The surface that the binder covered was a stretch of helices and adjoining loops on a carrier domain-containing protein from Pseudomonadota, with nonpolar side chains lying among polar and charged ones. The binder was an 86-residue minibinder. Nothing was measured in a laboratory: every structure and outcome was a computed prediction.

Target sequence: MGDTEISLATLWAELLNVDRVGRHDHFFELGGHSLLAVSLIGRLRQEGIDANVKALFEQPTLWEYAEITERMEMVL

Starting binder sequence: SKSFEVSFSYEPKGEDPEMVEQILEVFKIFGEEVIEKNRNLSAKELKKLILKDLKREIKNGNLLPNIRALFKKILKDATFKVVEIN

Modelled complex:
Amino acid sequence: MGDTEISLATLWAELLNVDRVGRHDHFFELGGHSLLAVSLIGRLRQEGIDANVKALFEQPTLWEYAEITERMEMVL
Amino acid sequence: SKSFEVSFSYEPKGEDPEMVEQILEVFKIFGEEVIEKNRNLSAKELKKLILKDLKREIKNGNLLPNIRALFKKILKDATFKVVEIN
Repeated sequence: MGDTEISLATLWAELLNVDRVGRHDHFFELGGHSLLAVSLIGRLRQEGIDANVKALFEQPTLWEYAEITERMEMVL
Repeated sequence: SKSFEVSFSYEPKGEDPEMVEQILEVFKIFGEEVIEKNRNLSAKELKKLILKDLKREIKNGNLLPNIRALFKKILKDATFKVVEIN
């Protein structure tokens, strides 16, 4: 299920204003910064993903962050 | 060498408390980055510079409109301190 990584790459590209984001690309090397990270977190939380900024600083590559933010959807 | 501690505190007033915590953490990180680049300044000068730079980034950054509004609201009412550490 690579949908999380694909969705995240699309979102990163939009927020960072770049054409594309590869799975080994680094959020902060592509021009990301702390305030922009909150926009990412806000978008992910709207989609039901329990994301946090600290995790992005610890694992800032796309594939690593996708693994951290990947979660089972709440089924209620 | 001089060290400084940056803190922002804000009591949620109907906002999502988890988003508030994320924003306060980012404000702290931002302030720490400014201090790292300007370690020759006093705590008073650093406080003014951090506030000025943070307002500029909130206004001009590539932020979602609802996030920008939340940043502005929290920054306006937050308790913000810069303290020199012995």

At the outset, the binder's first helix ran from the target's R45 past V53 and V38 to F57, while its second and third helices gathered around the target's L35. Each trial was made on, and compared with, the best design up to that point, called the parent sequence.

The first trial changed I to L at position 58, in the binder's second helix, and the estimated affinity was close to that of the parent sequence. Either isomer only grazed the target's L35, so little was probably at stake. The binder's E57 picked up a contact with L35, but the mutation was not kept.

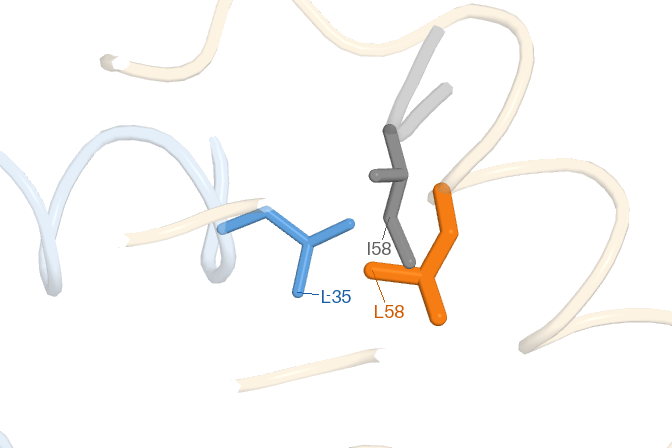
I to L at position 58 beside the target's L35, with the old side chain in gray, the new one in orange and target residues in blue. In every panel, a dashed line is a polar contact in that particular model; the text goes by what most predictions agree on, which may be fewer bonds.

With V to I at position 26 and F to I at position 30, the binder was predicted to engage the target less tightly. In the parent's first helix, V26 had rested against the target's S34, L35, V38 and V53, and F30 against L35. The variant could not be placed reliably. Crowding at 26 or the loss of the aromatic ring at 30 may have been responsible.

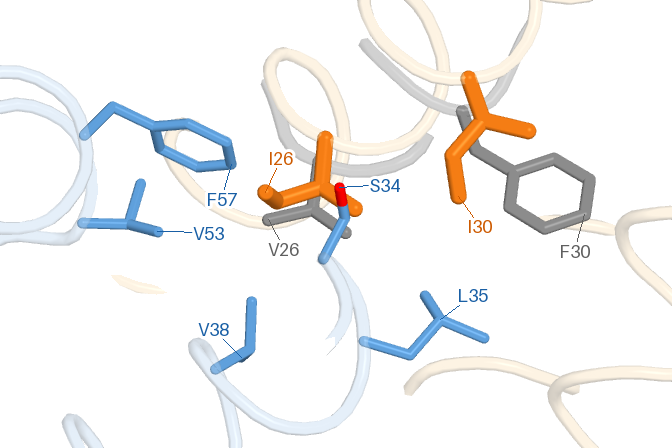
V to I at position 26 and F to I at position 30, with the target's S34, L35, V38, V53 and F57.

When Q to W at position 22 and V to L at position 26 were introduced, predicted affinity fell. The binder's Q22 had lain against the target's N52 and V53 and hydrogen bonded to the V53 backbone. No dependable bound structure emerged, but both replacements added bulk to a closely fitted helix face, and tryptophan lacked the amide that had made that bond.

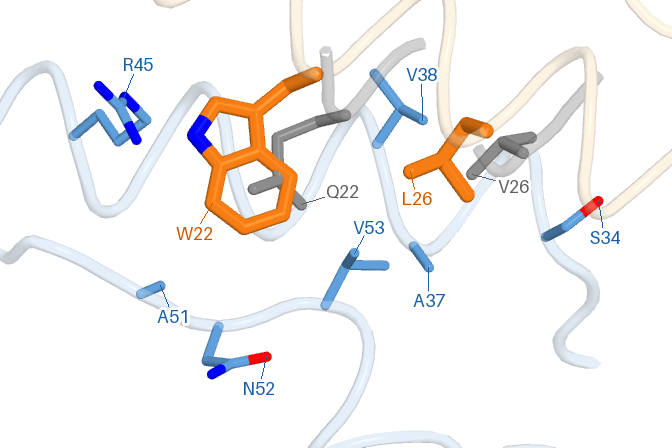
Q to W at position 22 and V to L at position 26, with target residues including S34, V38, N52 and V53.

The mutation I to K at position 29 left a binder probably indistinguishable from the parent in predicted binding. I29, in the first helix, had leaned on the target's F57. The lysine variant's placement was uncertain, so the contacts could not explain why a charge was tolerated. The parent was retained.

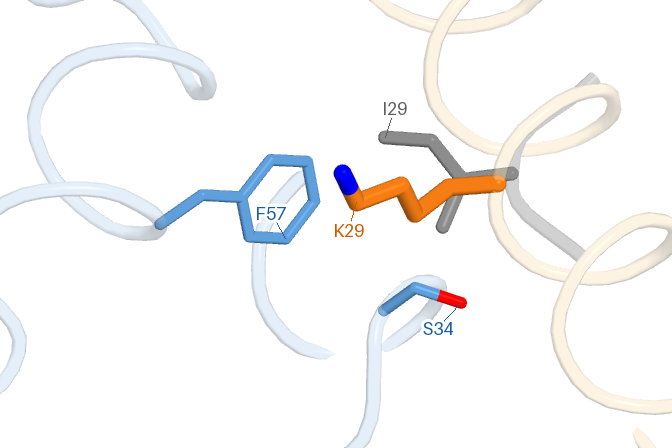
I to K at position 29, with the target's S34 and F57.

A variant with D to S at position 16 and M to N at position 19 was computed to bind less strongly. The binder's D16, in a loop, had formed a salt bridge with the target's R45, and M19, in the first helix, had covered G42 and R45. The new arrangement was unresolved, and either the missing charge or the shorter, polar side chain at 19 could have accounted for the decline.

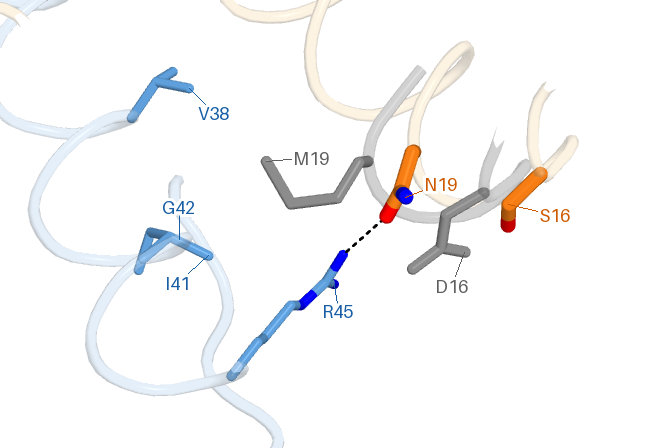
D to S at position 16 and M to N at position 19, with the target's V38, I41, G42 and R45.

For E to F at position 18, in the first helix, the predicted change in binding was a large increase. Glutamate had made a salt bridge with the target's R45, but had also sat near the like charge of D50. Phenylalanine lay against I41, R45 and D50, and the binder's E25 gained a contact with the target's V53. Removing the repulsion and covering nonpolar surface apparently outweighed the lost ion pair. This variant became the parent sequence.

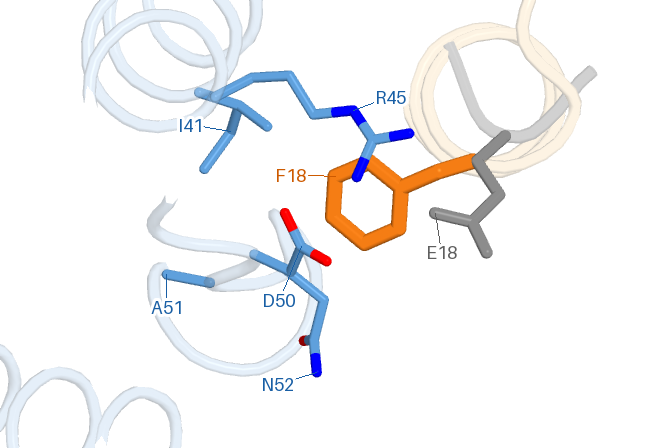
E to F at position 18, with the target's I41, R45, D50, A51 and N52.

After F to P at position 18, estimated affinity was far lower than that of the new parent, and the complex could not be modelled with confidence. Proline had no aromatic ring to spread over the target's I41, R45 and D50, and it may also have altered the local backbone.

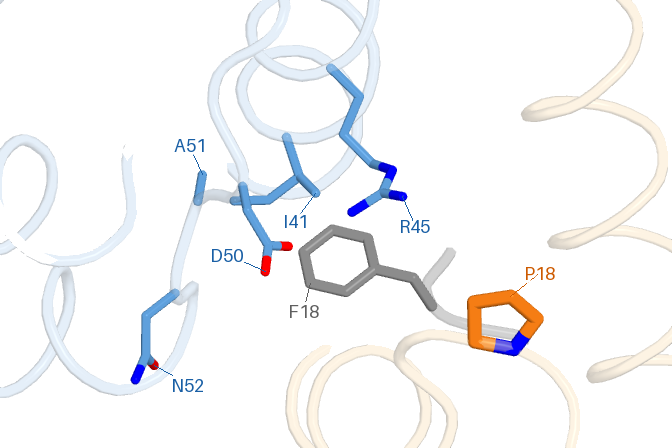
F to P at position 18, with the target's I41, R45, D50, A51 and N52.

The binder bearing Q to E at position 22 and V to I at position 26 was expected to engage the target much less tightly. In this parent, Q22 touched the target's I41 and V53 and still bonded to the V53 backbone. The variant had no trustworthy placement. Glutamate would have brought a charge against nonpolar neighbors and removed a hydrogen bond donor, while isoleucine again enlarged position 26; their effects could not be separated.

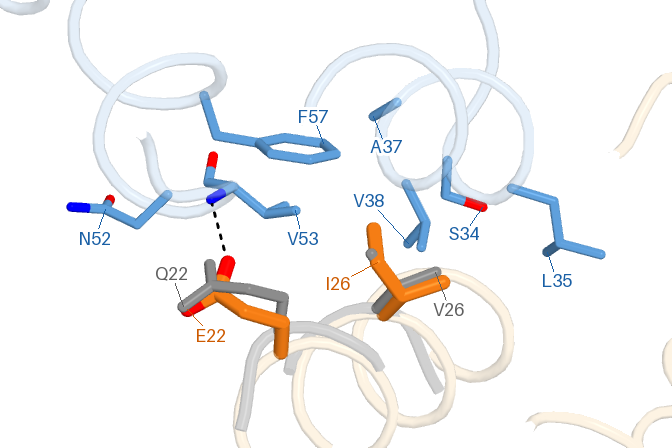
Q to E at position 22 and V to I at position 26, with target residues including S34, V38, N52 and V53.

With F to W at position 18 and M to Q at position 19, predicted affinity dropped. Tryptophan kept contact with the target's R45 and D50 and reached A51 and N52, but left I41. Glutamine merely brushed R45, where methionine had covered I41, G42 and R45. Uncovering I41 was a plausible cost, which a new contact between the binder's E57 and the target's L35 did not appear to offset.

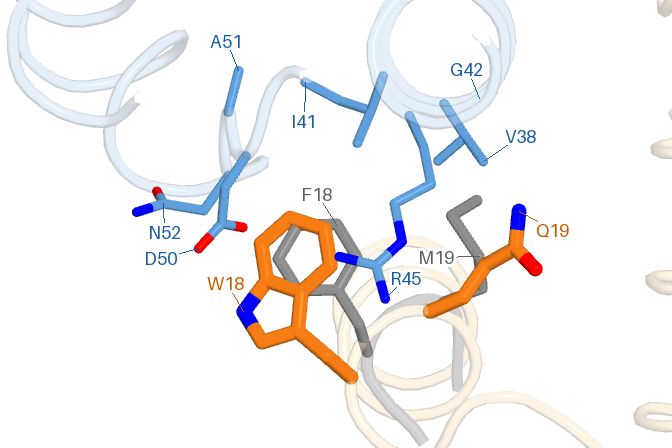
F to W at position 18 and M to Q at position 19, with target residues including I41, G42, R45 and D50.

The mutation V to G at position 26 gave a binder predicted to be tighter than the parent. Valine's contacts with the target's S34, L35, V38 and V53 gave way to a hydrogen bond from the glycine backbone to S34. The binder's F27 and L54 gained contact with L35, and I29 with S34, although Q22 stopped resting on V53. Glycine usually destabilizes a helix, but here it seemed to let the helix settle closer, a reading consistent with the decline of every variant that had enlarged this residue. It was carried forward with F18.

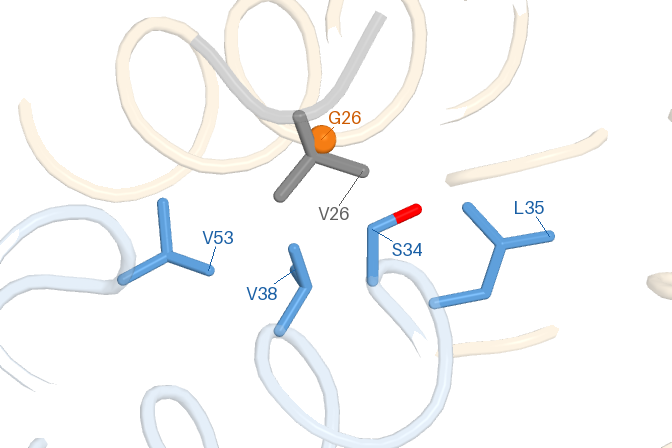
V to G at position 26, with the target's S34, L35, V38 and V53.

A variant with L to A at position 64 was computed to bind as strongly as the parent. Leucine, in a binder loop, had touched the target's R43, whereas alanine made no lasting contact. The leucine evidently added little, and the parent stood.

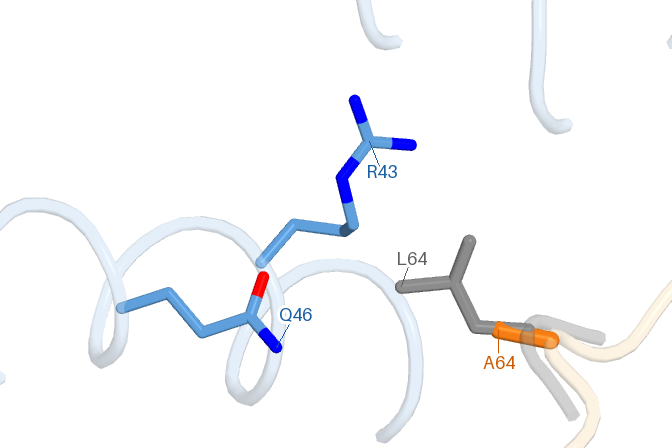
L to A at position 64, with the target's R43 and Q46.

For I to L at position 29 with E to K at position 33, both in the first helix, the prediction was no appreciable change. Leucine kept isoleucine's contact with the target's F57 but not with S34. Glutamate had only skimmed F57, and lysine had no stable partner. This edge of the interface seemed permissive, and neither mutation was adopted.

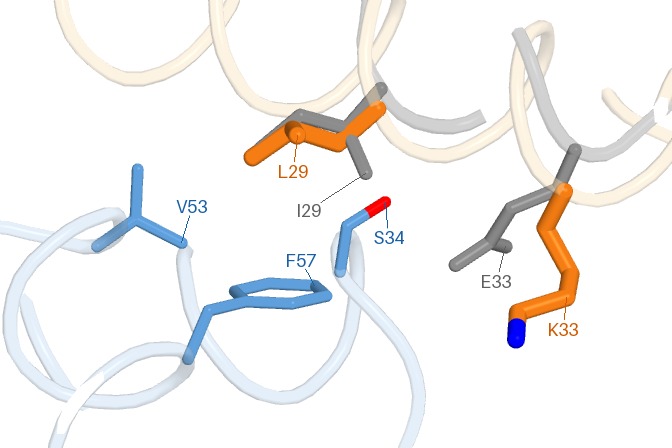
I to L at position 29 and E to K at position 33, with the target's S34, V53 and F57.

With F to P at position 71, in the third helix, estimated affinity was lower than the parent's. Phenylalanine had lain across the target's L35 and V38, and proline engaged neither. The binder also lost the contact from E25 to the target's V53, and hydrogen bonds from E57 to H33 and from N62 to the L15 backbone. Such scattered losses suggested that proline had disturbed the helix as well as removing a hydrophobic contact.

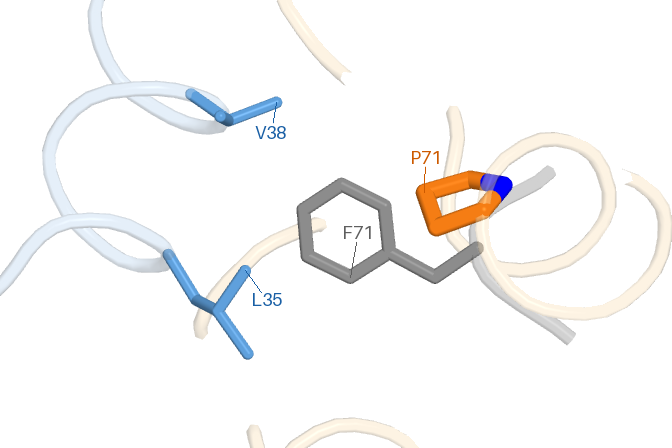
F to P at position 71, with the target's L35 and V38.

The binder bearing V to I at position 34 was predicted to engage the target about as tightly as before. Neither side chain at this first-helix position kept in touch with the target, so the extra carbon presumably had nothing there to cover. It was not retained.

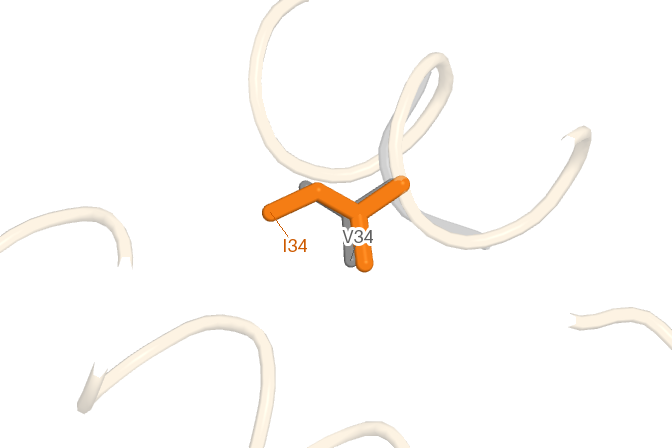
V to I at position 34, with no target residue close enough to be drawn.

When E to S at position 36 was introduced in the same helix, predicted affinity held. Glutamate and serine both stayed clear of the target, which probably explained why the charge was dispensable. The parent remained unchanged.

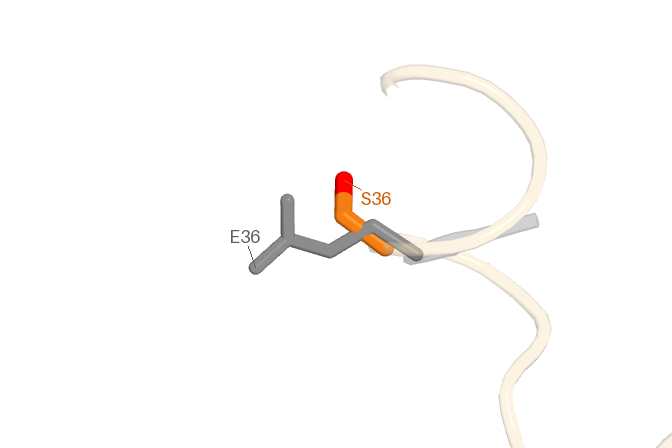
E to S at position 36, with no target residue near enough to appear.

Combining F to W at position 18 with M to S at position 19 produced a binder predicted to be far looser. Tryptophan met the target's R45, D50 and N52, and serine scarcely reached R45. Contact with I41 was again lost from both positions, as was that between M19 and G42, and the binder's E25 parted from the target's V53. Since tryptophan was never tried alone, the loss could not be assigned to either mutation.

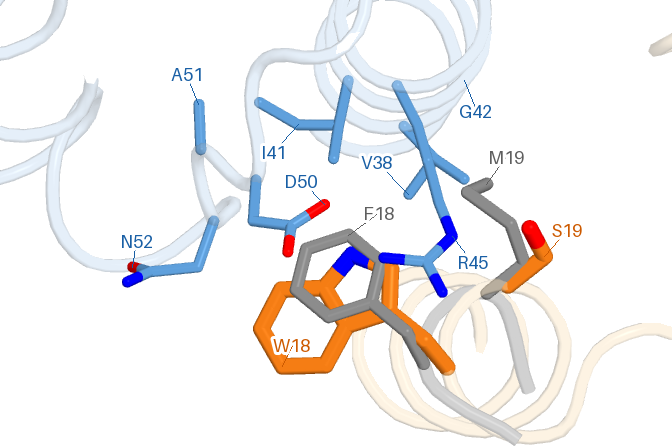
F to W at position 18 and M to S at position 19, with target residues including I41, G42, R45 and D50.

A variant with E to H at position 57 and L to Y at position 64 was computed to bind more strongly than the parent. In the second helix, glutamate had hydrogen bonded to the target's H33 and touched L35; histidine simply rested against H33. In the loop, where leucine had reached only R43, tyrosine lay against the target's E14, L15, S39 and R43 and hydrogen bonded to E14. A long aromatic side chain with a polar tip seemed suited to this mixed surface, although neither mutation was tested alone. Both were kept.

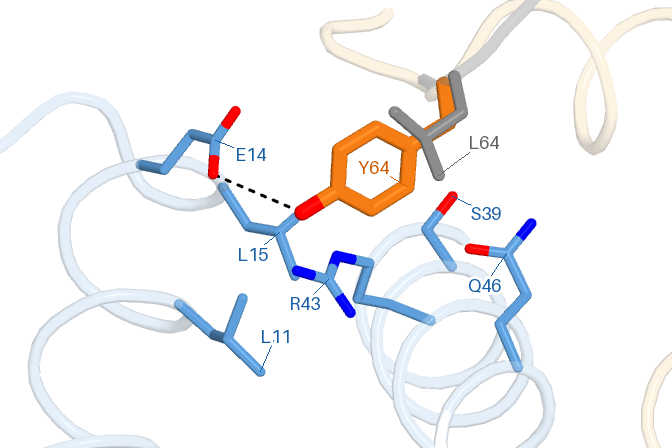
L to Y at position 64, with the target's L11, E14, L15, S39, R43 and Q46.

That variant was the best design overall, with a confidently modelled interface and predicted binding far stronger than at the start. It carried E to F at position 18, V to G at position 26, E to H at position 57 and L to Y at position 64.

Final binder sequence: SKSFEVSFSYEPKGEDPFMVEQILEGFKIFGEEVIEKNRNLSAKELKKLILKDLKRHIKNGNLYPNIRALFKKILKDATFKVVEIN

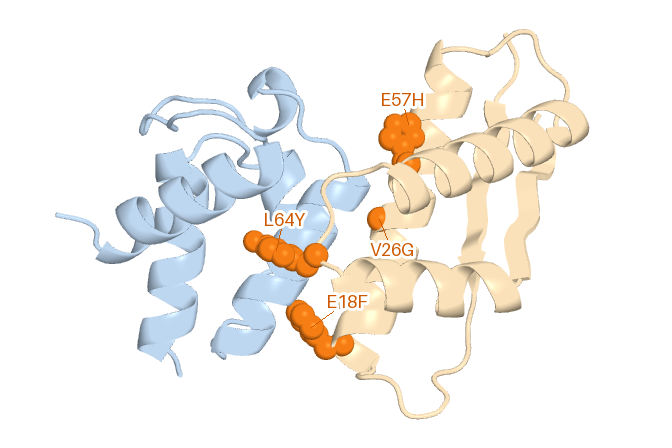
The final complex, with the target in pale blue, the binder in pale orange and the side chains that differ from the start as orange spheres.

The predictions favored a binder that covered the target's I41 and R45 with phenylalanine at position 18, supported by methionine at 19 and a salt bridge from aspartate at 16. They favored glycine at 26, against the target's S34, and the best design retained glutamine at 22 for its bond to the V53 backbone. The target's L35 was surrounded by hydrophobic side chains from binder positions 27, 30, 54 and 71. Tyrosine at 64, reaching the target's E14, was favored together with histidine at 57, beside H33. Binder positions 29, 33, 34, 36 and 58 tolerated the substitutions tried. The predictions argued against an acidic residue at 18 near the target's D50, against proline at 18 or 71 and, on the evidence of paired mutations only, against added bulk at 26, tryptophan or glutamate at 22, and polar replacements at 19.